Editing a minibinder against a Bacillota 3-oxoacyl-[acyl-carrier protein] reductase

The target was 3-oxoacyl-[acyl-carrier protein] reductase from Bacillota, an enzyme of fatty acid synthesis. The structures and binding effects described here may be plausible, but all were computed and none was measured.

Target sequence, possibly a single domain: MVFEQADFTNEESTLKMIKRITEKYGEISHVVHLSSVRVENIKFKNTNWDSYNTAYNIQVRSIYIILKELLPYMEKDKYGKIVLMLSSCTINEPPKYWSDYVTNKYALLGFMKALAAEYVHKKININAISPSMIETQFLQNIPDIMIEKNAALSPLKRNAQVQDIVPLIKFLLSDEASYITGQNIAITGGNR

Starting minibinder, 63 residues: MTEKEAILEILLELYEFAEDNPDYVLEVVAEDSNDDGDIQAAVVFDGEELTPGDLKILEDYFA

Computed backbone of the complex, before any changes:
Amino acid sequence: MVFEQADFTNEESTLKMIKRITEKYGEISHVVHLSSVRVENIKFKNTNWDSYNTAYNIQVRSIYIILKELLPYMEKDKYGKIVLMLSSCTINEPPKYWSDYVTNKYALLGFMKALAAEYVHKKININAISPSMIETQFLQNIPDIMIEKNAALSPLKRNAQVQDIVPLIKFLLSDEASYITGQNIAITGGNR
Amino acid sequence: MTEKEAILEILLELYEFAEDNPDYVLEVVAEDSNDDGDIQAAVVFDGEELTPGDLKILEDYFA
């Protein structure tokens, strides 16, 4: 195993991290981008661009820098599997007061679809998963009443769990999924 | 369960995927922002068995 930390708010730190990895591992064939972000209810009038830019650098620029280093290796091999974790906010009407979070998830959606179209002929599959709220509190600072309300509104009367998500990630990383690319797959328990 | 613990559970499941497919190098990027510290890292599974030192790193960071 290799474990490498970086400051994703710093472009050079992020680039150095992935370069250290590629120096140890000449070829990386499978990538999972886990986007677990603390969400706060902030009215748009109280937002600022520095917060938007910081969140964008952590969530979007990070995977841009990483894939810019990794995709040349996958192209050479004519093989790659990439999965990005988004949110059901890209499927359904997004919550109020989450404008920065929603913006970043839609940026990742656009990024996924654009790269999937460019790389399909190179046998590189790029997909996204869009889970609903996960009971394991993937998002900190969400009030318990909101977590309970979301579960009660779910068709299955529960929030998603890690066990609802992992099987799809494993499938999208597998060769059995080779005809699937450019897809944003909802994991919502029937909540559109 | 915390966000860190949920990320750790996903990472260990992806390690099992990598172990079953030993010719694969799996990168997992974990991202999070909270007051106790952001999770801004890459984890690479190379299909080799996790050492006690590897497990300690994951537990100290995500648990």
């Amino acid at each position: 195993m290799v474990f490498e930390q970086a400051d994703f708010t710093n472009e050079e730190s992020t680039l150095k991290m992935i370069k250290r990895i590629t120096e140890k591992y000449g070829e990386i064939s499978h990538v999972v981008h886990l986007s677990s972000v603390r969400v706060e209810n902030i009215k748009f009038k109280n937002t600022n661009w520095d917060s938007y830019n910081t969140a964008y650098n952590i969530q979007v620029r990070s995977i841009y820098i990483i894939l810019k280093e990794l995709l040349p290796y996958m192209e050479k091999d004519k093989y790659g599997k990439i999965v990005l974790m988004l949110s059901s906010c890209t499927i359904n009407e997004p919550p109020k007061y989450w404008s920065d979070y929603v913006t970043n998830k839609y940026a990742l959606l656009g990024f996924m679809k654009a790269l999937a179209a460019e790389y399909v002929h190179k046998k590189i599959n790029i997909n996204a998963i869009s889970p609903s709220m996960i009971e394991t509190q993937f998002l900190q600072n969400i009030p318990d009443i909101m977590i309970e309300k979301n579960a009660a509104l779910s068709p299955l009367k529960r929030n998603a769990q890690v066990q609802d998500i992992v099987p799809l990630i494993k499938f999208l990383l597998s060769d059995e999924a080779s005809y699937i690319t450019g897809q944003n797959i909802a994991i919502t328990g029937g909540n559109r | 369960m915390t966000e860190k613990e949920a990320i750790l559970e996903i990472l260990l499941e992806l390690y099992e995927f990598a172990e079953d497919n030993p010719d694969y190098v799996l990168e997992v990027v974990a991202e999070d922002s909270n007051d106790d510290g952001d999770i801004q890292a890459a984890v690479v599974f190379d299909g080799e068995e996790l050492t006690p030192g590897d497990l300690k790193i994951l537990e100290d960071y995500f648990a």

The binder's first helix laid I10, L14 and F17 against a largely hydrophobic surface including target V32, L34, V166 and L173. Its second strand paired with the target's N-terminal segment through backbone hydrogen bonds from Q40, A42 and V44, and its second helix covered target M1 and F3. Each candidate was made from the best design so far, called the parent, and compared with it. Residues belong to the binder unless marked as the target's.

1. The first candidate combined E9→S and Y61→D. E9 had rested on target V162, and Y61 on target F3 and Q5. Predicted binding was greatly diminished. No reliable placement emerged, so the cause is uncertain, but both shorter side chains offered less packing surface.

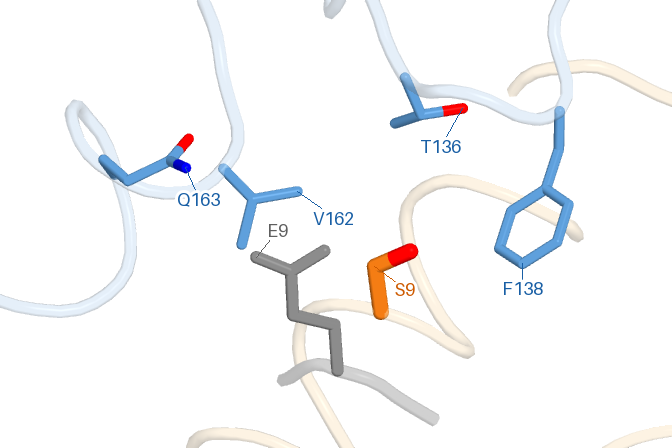
E9→S near target V162 and Q163, with the old side chain gray, the new one orange and target residues blue. Only one of the repeated predictions is pictured each time, with dashes for its possible hydrogen bonds; only those that persist from model to model count as bonds in the text.

2. E9→R changed the same neighbor of target V162, while Q40→F replaced a glutamine that touched target F8 and I58 and hydrogen-bonded to the former's backbone. The prediction was for much weaker binding than the parent's. The new contacts were uncertain, though a phenylalanine side chain cannot supply that hydrogen bond.

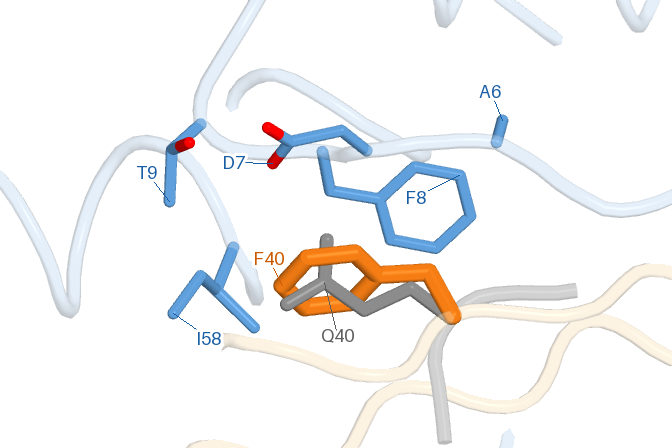
Q40→F with target A6, F8 and I58.

3. E16→D shortened a residue that grazed target K170, and L58→M altered one lying against target M1. With these swapped in, the design came out a weaker binder in the model. M58 still met target M1, while D16 had no lasting contact. Aspartate's shorter reach or the loss of leucine's branched shape may have mattered.

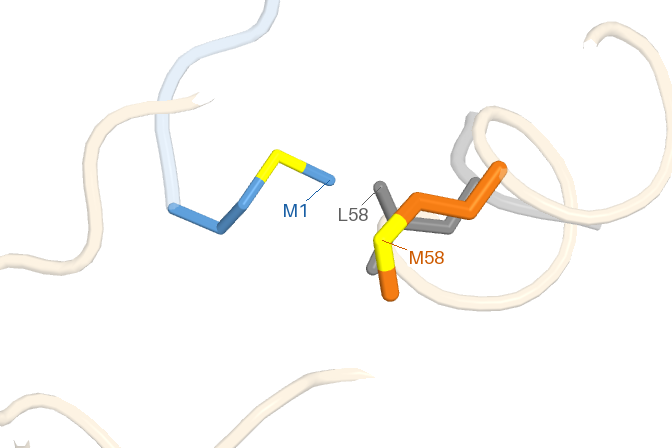
L58→M beside target M1.

4. V29→Y came with D54→R. V29 had brushed target F8 and L34, and D54 had leaned on target M1. Computed binding fell sharply, leaving no dependable arrangement to inspect. The bulky ring may have crowded the first strand, or the charge reversal may have unsettled the second helix.

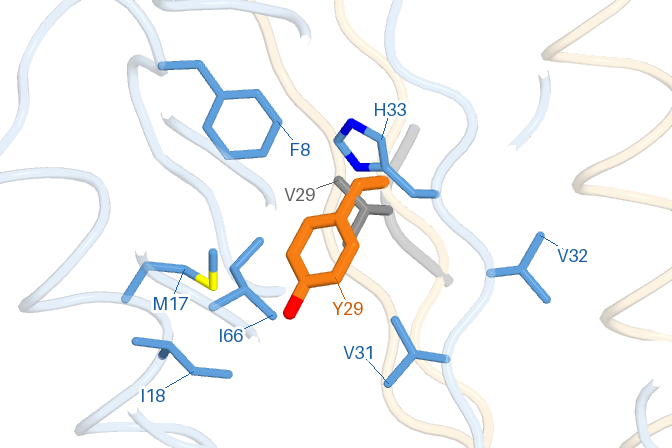
V29→Y among target F8, M17, H33 and I66.

5. V29→K revisited that strand position, and D46→F replaced a loop residue hydrogen-bonded to target Y25. Binding was predicted to be far weaker than the parent's. The complex was poorly defined, but placing a charge near hydrophobic residues and removing a hydrogen bond were both plausible costs.

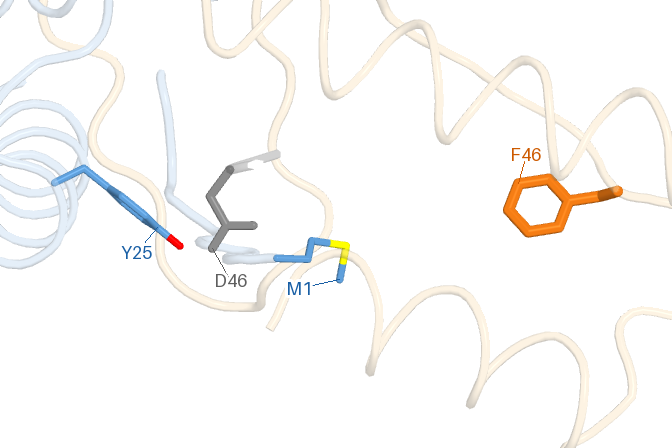
D46→F laid onto the parent's pose, with target M1 and Y25.

6. V43→Y and D54→M changed two neighbors of target M1, of which V43 also touched target F3. The swap gave a much weaker predicted binder with no trustworthy pose. Valine suits a strand and fits compactly, so tyrosine may have been too large, although the lost aspartate could also have been responsible.

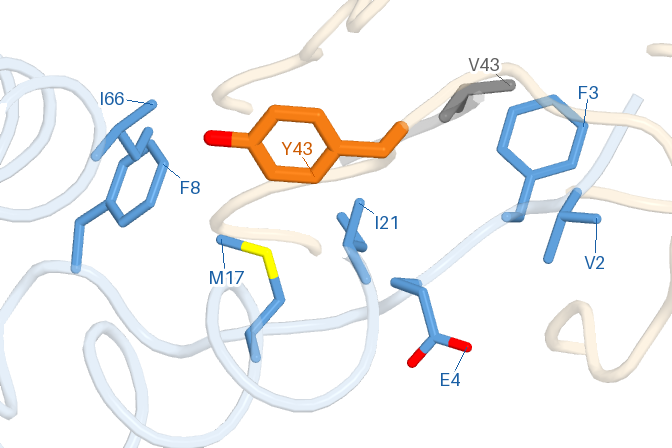
V43→Y with target V2, F3 and E4.

7. Y24→F removed a hydroxyl from a residue skimming target S29 and H30, and Q40→R lengthened the side chain against target F8 and I58. Modelled binding was greatly reduced. The geometry was unresolved, but arginine's size and charge may have suited those nonpolar neighbors poorly.

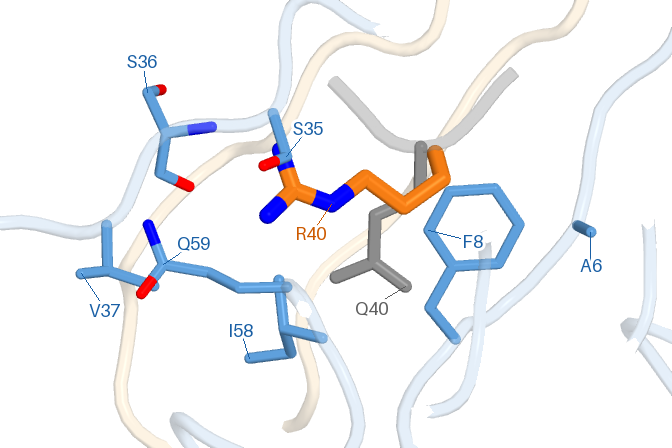
Q40→R with target F8, S36 and I58.

8. A42→G was paired with D46→E. A42 had shared backbone hydrogen bonding with target E4 and touched target M17, while D46 had engaged target Y25. The binding prediction fell far below the parent's, with no clear placement. Glycine could have loosened the strand, and glutamate's extra length could have misaligned the bond to the tyrosine.

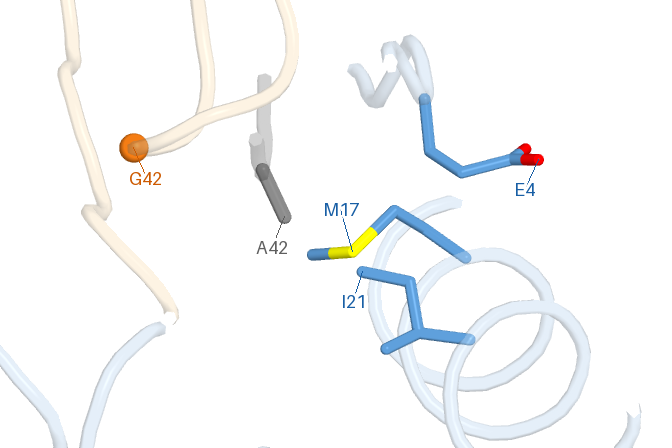
A42→G with target E4, M17 and I21.

9. E16→K reversed a charge lightly touching target K170, and L50→H replaced a leucine against target M1. Together they made a far weaker binder in the calculation. No contacts could be trusted, but repulsion between lysines and poorer hydrophobic cover for the methionine were possible causes.

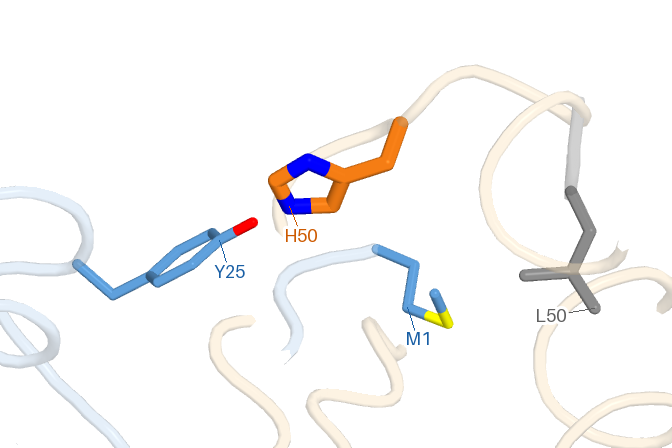
L50→H laid onto the parent's pose, with target M1 and Y25.

10. A30→L enlarged a residue just reaching target L34, and D46→W replaced the partner of target Y25. Expected binding dropped steeply, and the binder's position was uncertain. Every replacement of D46 had now fared badly, suggesting that its short polar side chain mattered, though each had come with another edit.

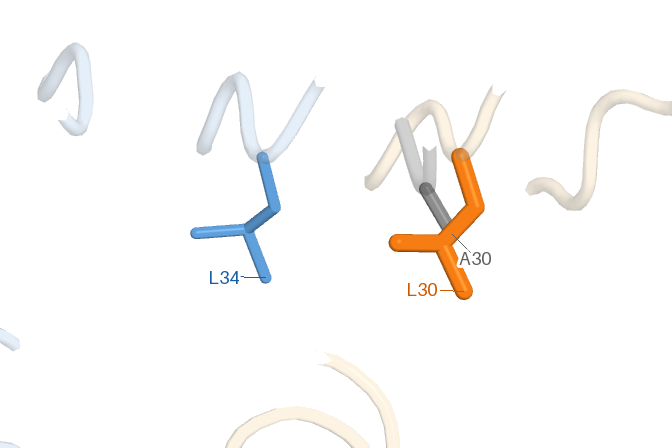
A30→L beside target L34.

11. A41→M and A42→Q enlarged adjacent alanines that had touched target F3 and M17, respectively. Relative to the parent, predicted binding was severely weakened. No convincing complex formed, perhaps because the paired strand left little room for long side chains.

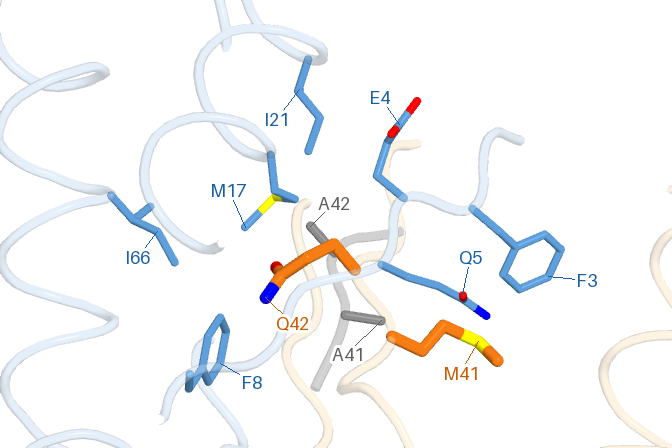
A41→M and A42→Q with target F3, Q5 and M17.

12. A30→V added branching at the faint contact with target L34, and L58→E put a charge where leucine had met target M1. The design ended up a much weaker predicted binder, without a settled pose. Glutamate in a hydrophobic contact was a reasonable suspect, since burying a charge is costly.

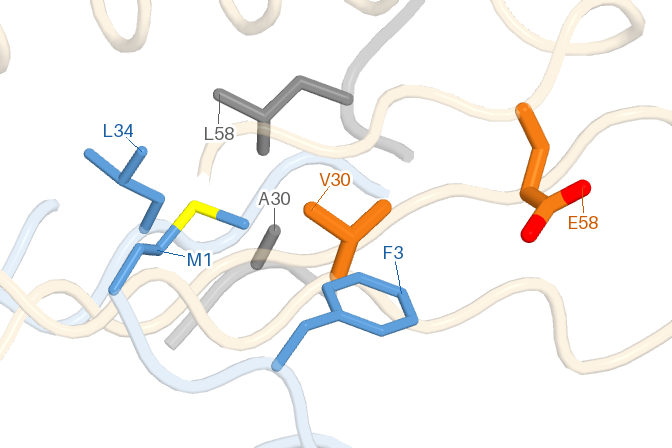
A30→V and L58→E laid onto the parent's pose, with target M1, F3 and L34.

13. D32→Q changed a residue whose backbone paired with target S36, and Q40→L removed the amide beside target F8 and I58. Computed binding was diminished. Q32 made no persistent contact. L40 kept the backbone pairing with target A6 and packed against target A6, M17 and S62, but lost the hydrogen bond to target F8, which D38 now touched. The new packing apparently did not repay the lost hydrogen bonds.

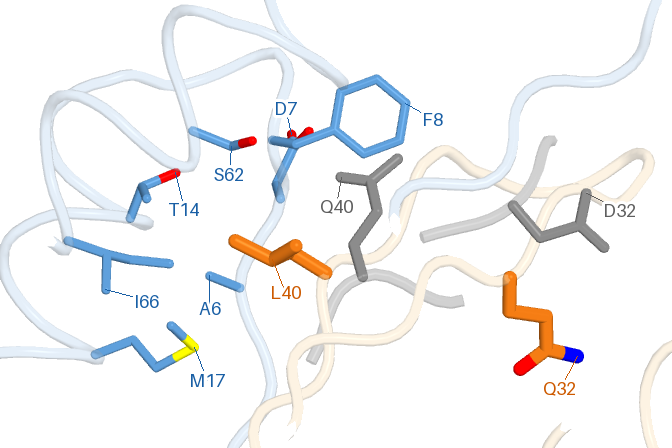
Q40→L and D32→Q with target A6, F8, M17 and S62.

14. E13→M was combined with V25→A. E13 had lain on target V166 and formed a salt bridge with target K170, while V25 had only grazed target H30. The prediction was far poorer than the parent's, and the pose was unreliable. Losing the salt bridge or valine's preference for strands might explain it.

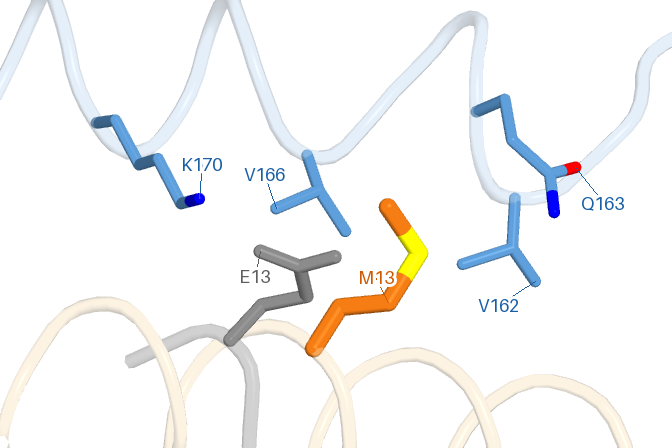
E13→M with target V166 and K170.

15. A30→V returned, this time with E31→S. A30 had made only slight contact with target L34, as had E31 with target S36 and I58. With these edits the design became a far stronger predicted binder and the new parent. V30 stayed marginal, but S31 paired its backbone with target L34 and S36, hydrogen-bonded to target H33, I58 and Q59, and nestled against target F8 and I58. V25, L26 and V28 gained contacts too, while D32 lost its pairing with target S36. Exchanging a long charged side chain for a small polar one probably let the first strand settle along the target's strand. Serine was never tested alone, however, and valine may have helped by favoring an extended backbone.

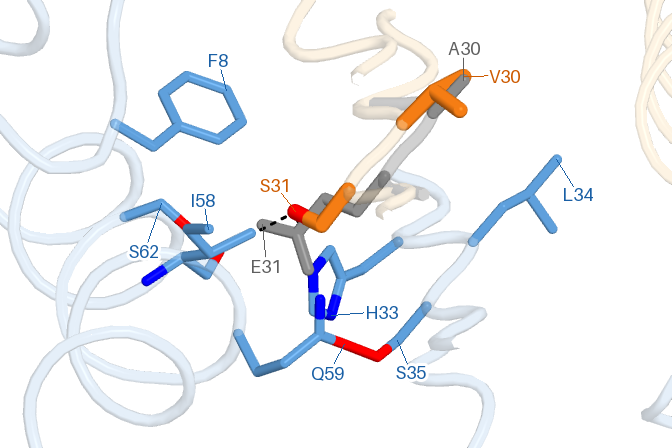
E31→S and A30→V with target F8, H33, L34 and I58.

16. E27→M and D32→A were made on this new parent. E27 had touched target I28 and paired with the backbone of target H30 and V32, while D32 had skimmed target S36 and Q59. Predicted binding was enhanced, and both edits were carried forward. M27 kept those contacts and also reached target I18, I21 and L70, a hydrophobic cluster likely to prefer methionine to a carboxylate. A32 hardly met the target, but neighboring S33 gained a hydrogen bond to the backbone of target R38, so either edit could have contributed. Elsewhere, V44 gained packing against target V2, and a few contacts lapsed, including a hydrogen bond from Y24 to target D175.

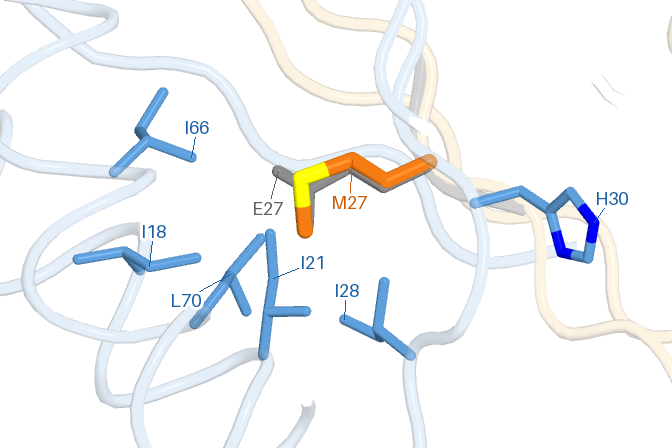
E27→M among target I18, I21, I28 and L70.

17. Y24→T shrank a loop residue resting on target H30, and L50→W enlarged one against target M1. Modelled binding weakened relative to the parent, which was retained. Both new residues kept their partners, and L26 and A32 gained packing, but V44 lost its packing against target V2 and Y61 its hydrogen bond to target Q5. Tryptophan may have disturbed the fit around the target's N-terminus, though the contacts did not single out either edit.

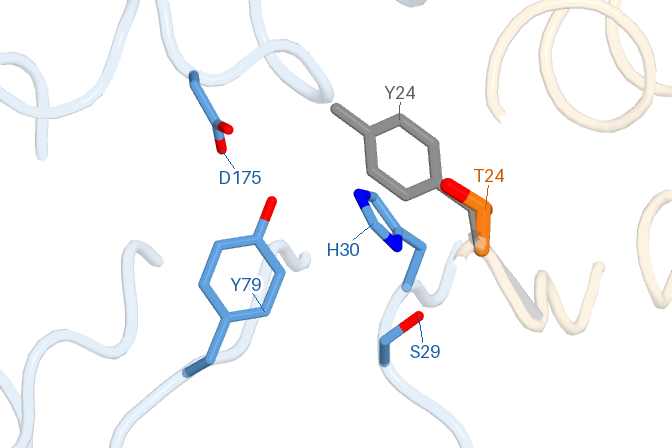
Y24→T with target S29, H30, Y79 and D175.

The best design was candidate 16, which carried E27→M, A30→V, E31→S and D32→A. It had a confidently modelled interface and was predicted to bind far better than the start.

Final sequence: MTEKEAILEILLELYEFAEDNPDYVLMVVVSASNDDGDIQAAVVFDGEELTPGDLKILEDYFA

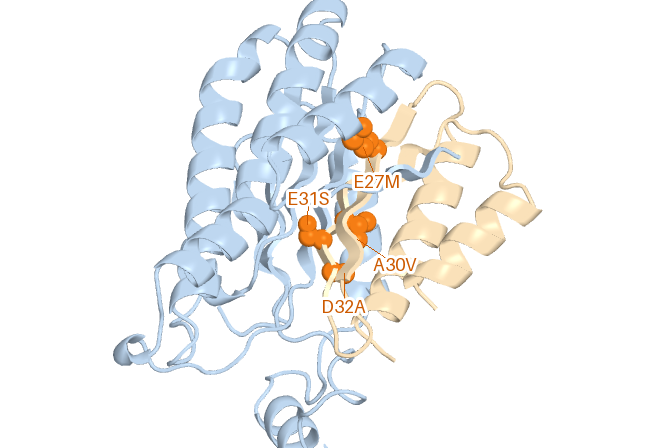
The final complex, with the target pale blue, the binder pale orange and side chains that differ from the start as orange spheres.

For this target, the predictions favored a binder whose two strands both paired with the target's backbone. On the first strand, V25, M27, V29, S31 and S33 carried that pairing. The preferred combination had a flexible hydrophobic side chain at 27, reaching target I18, I21 and L70, and a small polar one at 31, alongside V30 and A32. On the second strand, the predictions favored glutamine at 40 and compact alanines and valines from 41 to 44.

Around the strands, the favored design kept hydrophobic I10, L14 and F17 on the first helix, E13 opposite target K170, D46 beside target Y25, and L50, I57, L58 and Y61 around target M1 and F3. The predictions argued against bulky replacements at 29 and 41 to 43, glycine at 42, new charges at hydrophobic contacts, and removing the polar groups of E13, Q40 or D46. Because every candidate carried a pair of edits, these preferences for individual positions remain inferences.